Engineer: What surface does this nanobody cover on its target, a thioredoxin family protein from Mycoplasma phocimorsus?

Target: MLLETTKSQLGNTLETGTKLLVFHAVWCPPCKMLKGELEQLDKLDLLPIFRVDIDVDKQFATDHGVQSIPTGFVYKDGQIVDKFQGFQTVDQLKSLVEKYL

Starting nanobody: EVQLLESGGGLVQPGGSLRLSCAASGRSISGYSMAWFRQAPGKERELVSEIKPDGGTSYADSVKGRFTISRDNSKNTLYLQMNSLKPEDTAVYYCNARRLLGGMVPFYWGQGTLVTVSS

Structure prediction before any mutation:
């Protein structure tokens, strides 16, 4: 599952299981490239993937210390256990998230 | 790191004019795309205008012909000239700097300056 969302729409979703949270913006070329890789990752059906537009939910990005995009966080049971900055291939994303499934 | 500080906001009557400034420090803005965003109460933040490092500009349709973005690299400062102001231009105006670096885009925000257009 790959969804565009905000903090309020997520509610308590990040508190359980393994999730990938990715911050992006529409004016960000590497974010557009990453979206294609995230779509390939989603086809593997490993974990839910959430995208947050930093111009829609600036505070959520700020609370995560995001100062460049794309930036992603791997959540496990409500805690950030890993992260990435910048463009990643589907193989890099898979290797990252598999450690926590 | 780039620090951005907006100024020039205030109360102005409809039809009036106002010039916003955004002073940058820490690094030269000459290599950055600079932008003004605004956020009215209860609304999402929206892009108002952008000026690229090569001088190319763009404007939201709602402000075209009334607002002019400019930069002075020698003063490390971004400007927004706002003419023919309307009540719907009332918002907090934010300065933004961003630069594509390989596979990522670092970005910086100012703290904002309030513009109120009211009788």
């Amino acid at each position: 599952m790959l969804l565009e969302t905000t903090k309020s729409q997520l509610g308590n979703t990040l508190e359980t299981g393994t999730k990938l949270l990715v911050f992006h913006a529409v004016w960000c070329p590497p974010c557009k490239m990453l979206k294609g890789e995230l779509e390939q990752l989603d086809k593997l059906d490993l974990l839910p993937i959430f995208r947050v537009d930093i111009d829609v939910d600036k505070q959520f990005a700020t609370d995560h210390g995001v100062q460049s995009i794309p930036t992603g966080f791997v959540y496990k049971d409500g805690q950030i256990v890993d992260k990435f900055q910048g463009f990643q291939t589907v193989d890099q994303l898979k290797s990252l998230v598999e450690k926590y499934l | 790191e780039v620090q951005l500080l907006e100024s020039g906001g205030g109360l102005v009557q409809p039809g009036g004019s106002l010039r916003l400034s955004c002073a940058a420090s820490g690094r030269s803005i000459s290599g950055y795309s600079m932008a003004w965003f605004r956020q009215a109460p209860g609304k999402e933040r929206e892009l108002v205008s952008e000026i690229k490092p090569d001088g190319g500009t763009s404007y939201a349709d709602s402000v075209k012909g009334r607002f002019t973005i400019s930069r002075d690299n020698s003063k490390n400062t971004l400007y927004l000239q706002m003419n023919s102001l309307k009540p719907e231009d009332t918002a907090v105006y934010y300065c933004n700097a961003r630069r594509l670096l390989g596979g990522m885009v670092p970005f910086y925000w100012g703290q904002g300056t309030l513009v109120t257009v009211s009788s």

Analyst: Mostly loops: target Trp27 to Pro30, Ile54 to Lys58, Val66 to Ile69, and Phe87. Numbering is sequential along each chain. The binder's CDR3 makes backbone hydrogen bonds from Gly103, Val105 and Phe107 to target Phe87, Ile69 and Gln67, respectively, while its framework meets target Lys58. All structures and effects on binding here are computed, not measured.

Engineer: What happens to the binder with glutamate in place of Lys52, leucine in place of Arg98 and arginine in place of Leu100?

Analyst: That mutant ranks far worse than the start. In CDR3, Arg98 and Leu100 originally touch target Trp27 and Pro30, while Lys52 in CDR2 has no steady partner. The mutant has no reliable placement, and no single edit can be blamed.

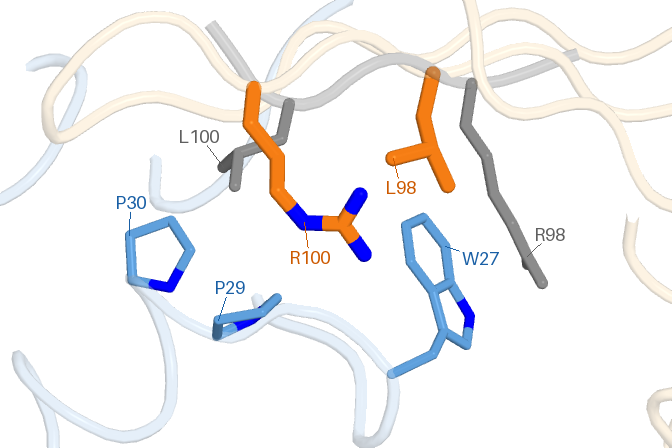
Leucine in place of Arg98 and arginine in place of Leu100 near target Trp27 and Pro30, with old side chains gray, new ones orange and target residues blue. Each close-up shows one of several predicted models, with close polar atoms joined by dashes; the text follows the consensus of the predictions, so the two can differ.

Engineer: And valine in place of Phe107?

Analyst: Predicted affinity decreases sharply. The phenyl ring lies against target Trp27, Ile54 and Val66 through Ile69. Valine probably cannot span that largely hydrophobic patch, and no dependable complex emerges.

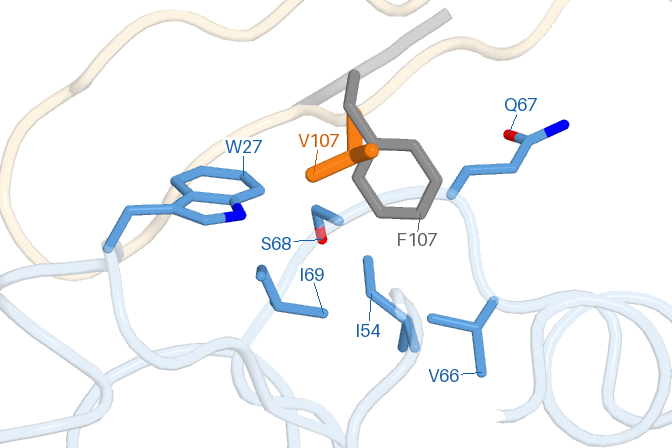
Valine in place of Phe107, beside target Trp27, Ile54 and Ile69.

Engineer: What about asparagine in place of Gly103?

Analyst: It is predicted to be neutral, so the start remains the current lead. Asparagine keeps the backbone bond and adds packing against target Gly86 and Phe87. Elsewhere, binder Phe37 meets target Asp55, while binder Pro106 leaves target Ser68.

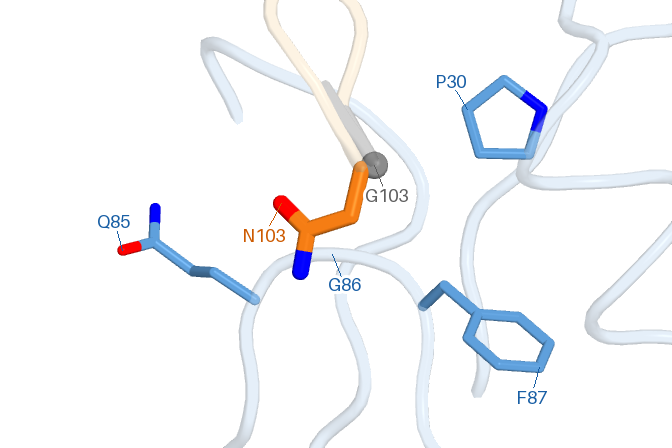
Asparagine in place of Gly103, near target Gly86 and Phe87.

Engineer: Tyrosine in place of Arg98, leucine in place of Gly103 and isoleucine in place of Val105?

Analyst: The mutant underperforms badly in silico. Val105 ordinarily nestles against target Trp27, Cys28 and Pro30. Without a trustworthy model of the new interface, the three effects cannot be separated.

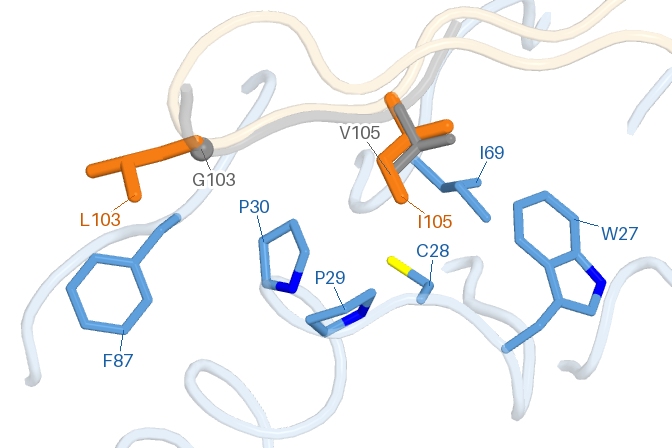
Isoleucine in place of Val105 and leucine in place of Gly103, near target Trp27 and Phe87.

Engineer: Threonine in place of Ser33, arginine in place of Gly103 and threonine in place of Pro106?

Analyst: This ranks better and becomes the current lead. Arg103 keeps glycine's backbone bond, rests against target Gly86 and Phe87, and hydrogen bonds to the target's Gln85 backbone. Thr33 in CDR1 has no steady contact, and Thr106 only grazes target Gln67 and Ser68. Arginine may contribute, but its effect is not isolated.

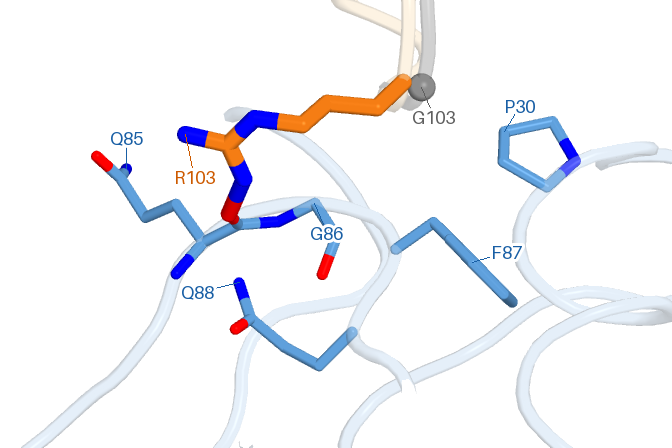
Arginine in place of Gly103, alongside target Gln85 through Gln88.

Engineer: From there, tyrosine in place of Arg98 and glutamine in place of Leu100?

Analyst: The pair is predicted to impair binding. The positions still touch target Trp27 and Pro30, but binder Arg103 loses its bond to target Gln85. Polar glutamine may suit proline's nonpolar ring less well, though either edit could be responsible.

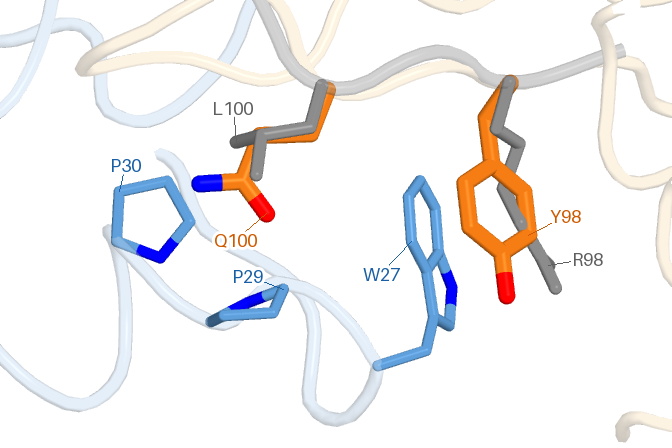
Tyrosine in place of Arg98 and glutamine in place of Leu100, by target Trp27 and Pro30.

Engineer: Tyrosine in place of Val105 with tryptophan in place of Phe107?

Analyst: Together they rank far worse, and the binder cannot be placed with confidence. Both original residues sit against target Trp27, so enlarging them may crowd that surface.

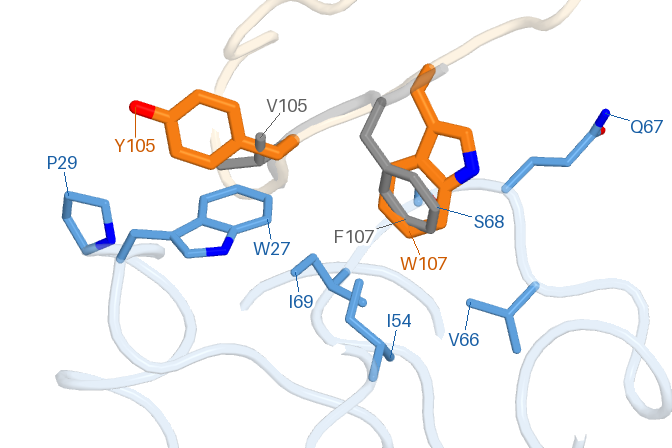
Tyrosine in place of Val105 and tryptophan in place of Phe107, near target Trp27 and Ile69.

Engineer: How does glutamate in place of Phe107 fare?

Analyst: It is predicted to be deleterious. The backbone bond to target Gln67 survives, but of the ring's packing partners only Trp27 remains, and framework contacts with target Val56 and Lys58 disappear. A carboxylate seems a poor substitute on this patch, though the contacts don't explain why it costs less than valine.

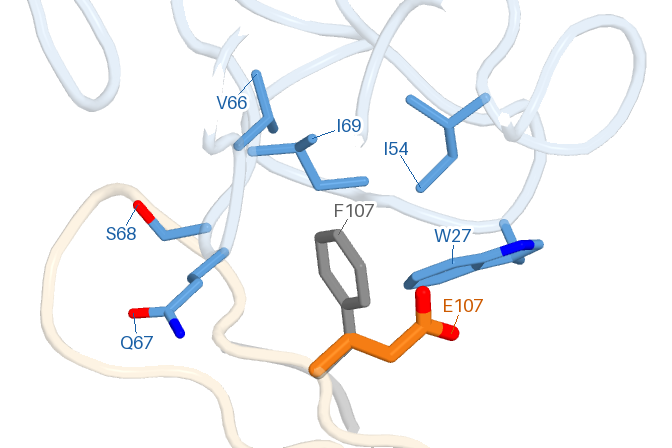
Glutamate in place of Phe107, beside target Trp27 and Gln67.

Engineer: Glycine in place of Arg103 and phenylalanine in place of Met104?

Analyst: This mutant underperforms in silico. Glycine retains only the backbone bond to target Phe87. Phenylalanine keeps methionine's contacts with target Ser68 and Gly86 but misses Gln85. Thinner coverage of this stretch is a plausible cause.

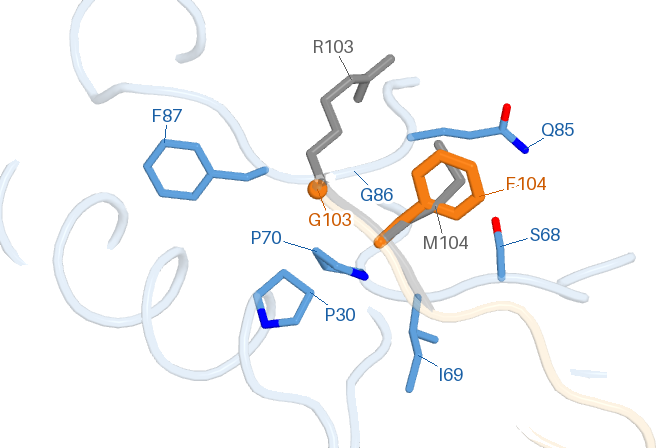
Glycine in place of Arg103 and phenylalanine in place of Met104, near target Ser68 and Phe87.

Engineer: Serine in place of Arg98 and glutamine in place of Thr106?

Analyst: Predicted affinity decreases greatly, with no reliable bound arrangement. Serine may lose arginine's contact with target Trp27, or glutamine may disturb the loop where threonine skims target Gln67 and Ser68.

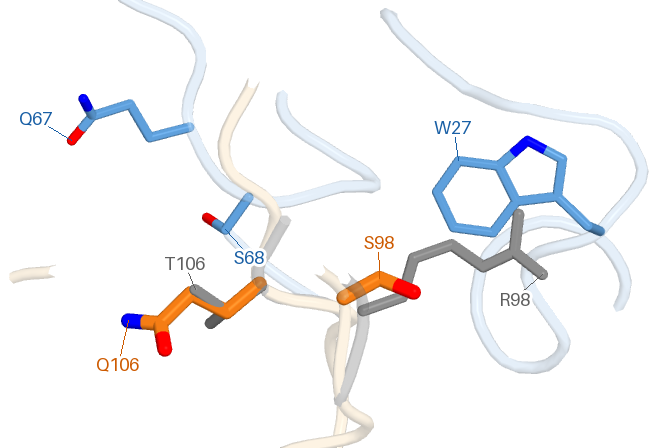
Serine in place of Arg98 and glutamine in place of Thr106, by target Trp27, Gln67 and Ser68.

Engineer: What about leucine in place of Val105?

Analyst: It outperforms the current lead in silico and is carried forward. Leucine keeps target Trp27, Cys28 and the Ile69 backbone bond, but leaves Pro30. In the framework, Phe37 now touches target Trp27, Gln39 hydrogen bonds to target Lys58, and Arg45 bonds to the target's Ile54 backbone. Binder Arg103 loses its bond to target Gln85, and binder Trp109 leaves target Lys58. The longer side chain may reseat the whole nanobody.

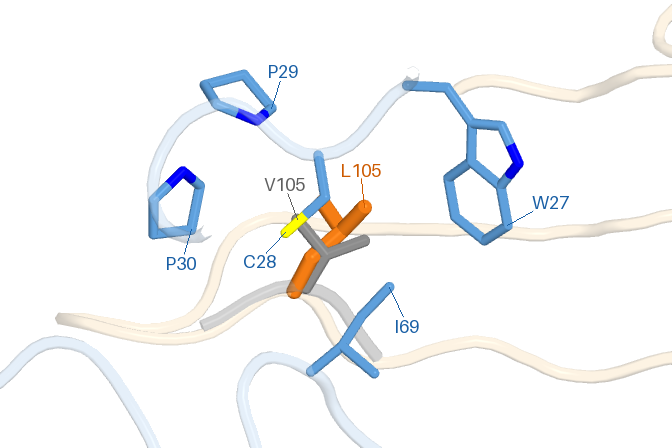
Leucine in place of Val105, near target Trp27, Cys28 and Pro30.

Engineer: And tyrosine in place of Leu100?

Analyst: That is predicted to impair binding severely. Tyrosine still touches target Pro30, but framework hydrogen bonds vanish: Gln39 and Tyr94 to target Lys58, and Arg45 to target Asp55. The bulkier ring perhaps tilts the framework away.

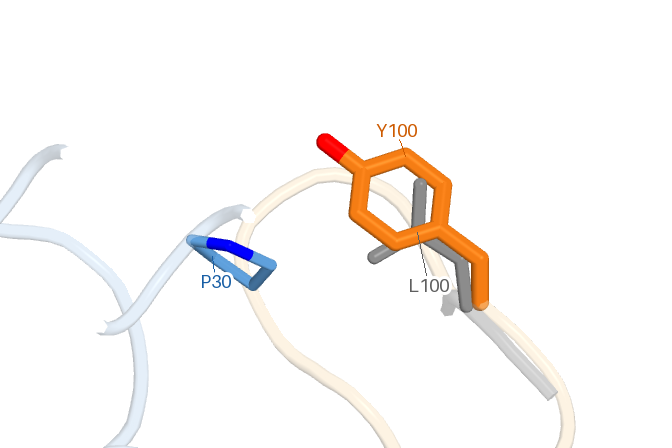
Tyrosine in place of Leu100, beside target Pro30.

Engineer: Asparagine in place of Arg98 and isoleucine in place of Arg103?

Analyst: Predicted affinity increases, making this the current lead. Asn98 still meets target Trp27. Ile103 gives up an extra hydrogen bond to target Phe87 but preserves the backbone pairing and the packing against Gly86 and Phe87. Binder Leu105 gains packing with target Ile69. Shorter, uncharged side chains may let the loop settle, but neither edit earns separate credit.

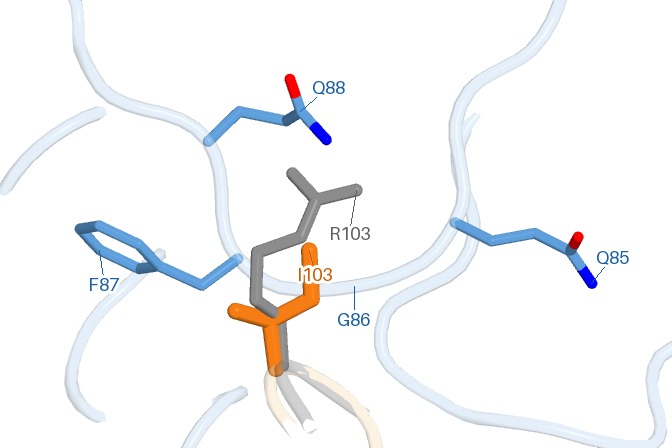
Isoleucine in place of Arg103, by target Gly86 and Phe87.

Engineer: What does phenylalanine in place of Met104 do alone?

Analyst: It ranks worse. Both side chains touch target Ser68, so the contacts leave this unexplained.

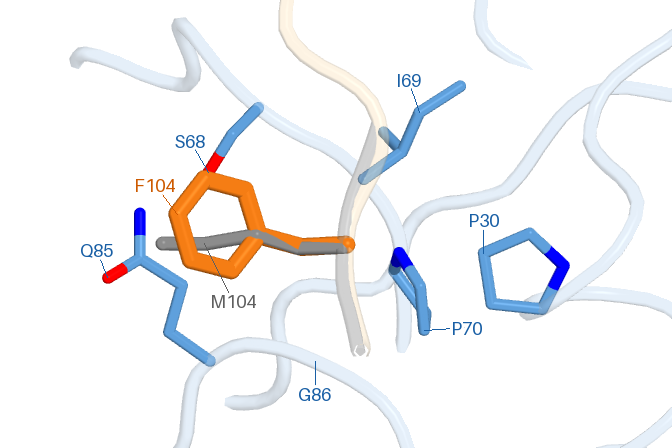
Phenylalanine in place of Met104, near target Ser68 and Pro70.

Engineer: And tryptophan in place of Phe107 alone?

Analyst: It is predicted to be strongly deleterious, leaving no credible complex. The space phenylalanine occupies among target Trp27, Ile54 and Ile69 probably cannot accommodate the larger indole.

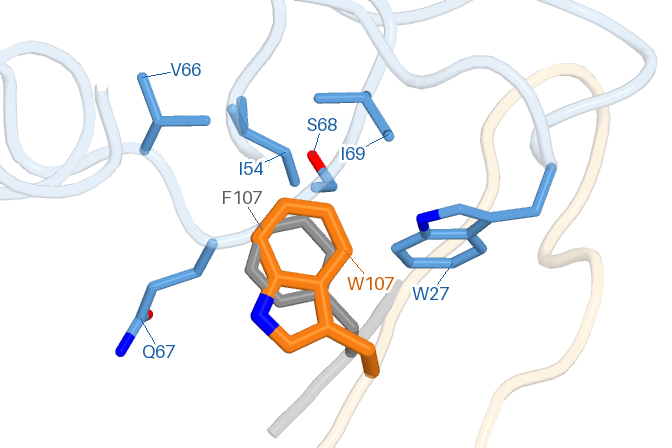
Tryptophan in place of Phe107, beside target Trp27, Ile54 and Ile69.

Engineer: Arginine in place of Gly56, phenylalanine in place of Met104 and leucine in place of Thr106?

Analyst: The mutant ranks about the same, so the current lead stays. Position 56 in CDR2 still has no steady contact. Phe104 adds target Gln85, Leu106 sits more fully against target Gln67, and binder Phe107 gains a hydrogen bond to that glutamine. These gains may offset the cost of Phe104.

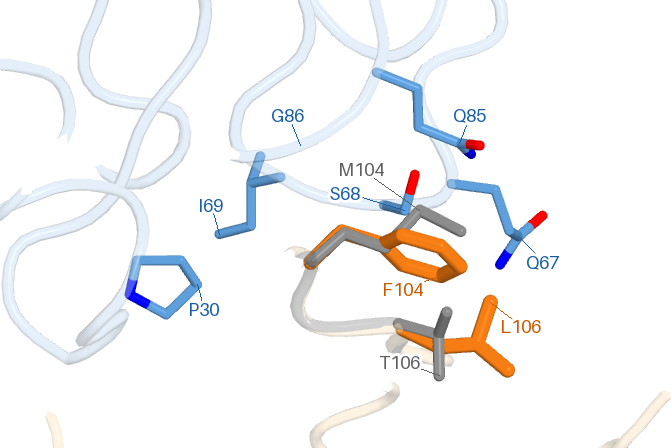
Phenylalanine in place of Met104 and leucine in place of Thr106, near target Gln67, Ser68 and Gln85.

Engineer: Which design ranks best overall?

Analyst: The one carrying Thr33, Asn98, Ile103, Leu105 and Thr106. It ranks far better than the start, with a confidently predicted interface.

Final nanobody: EVQLLESGGGLVQPGGSLRLSCAASGRSISGYTMAWFRQAPGKERELVSEIKPDGGTSYADSVKGRFTISRDNSKNTLYLQMNSLKPEDTAVYYCNANRLLGIMLTFYWGQGTLVTVSS

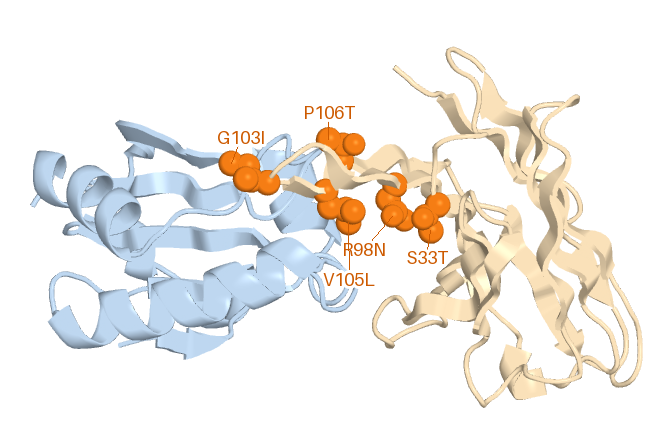
The final complex, with the target pale blue, the binder pale orange and side chains that differ from the start as orange spheres.

Engineer: So what does this target want from a binder?

Analyst: The predictions favor a CDR3 whose backbone pairs with target Gln67, Ile69 and Phe87, supported by hydrophobic side chains of fitting size. That means phenylalanine at binder 107 and leucine at 105 around target Trp27, leucine at 100 against target Pro30, and methionine at 104 on target Ser68. Binder 103 is more permissive, with isoleucine favored together with asparagine at 98. Framework Gln39, Arg45 and Tyr94 supply polar contacts around target Asp55 and Lys58.

They disfavor shrinking, enlarging or charging binder Phe107, and introducing tyrosine at 100 or phenylalanine at 104 alone. They also caution against CDR3 edits that keep a local contact while costing the framework its hydrogen bonds.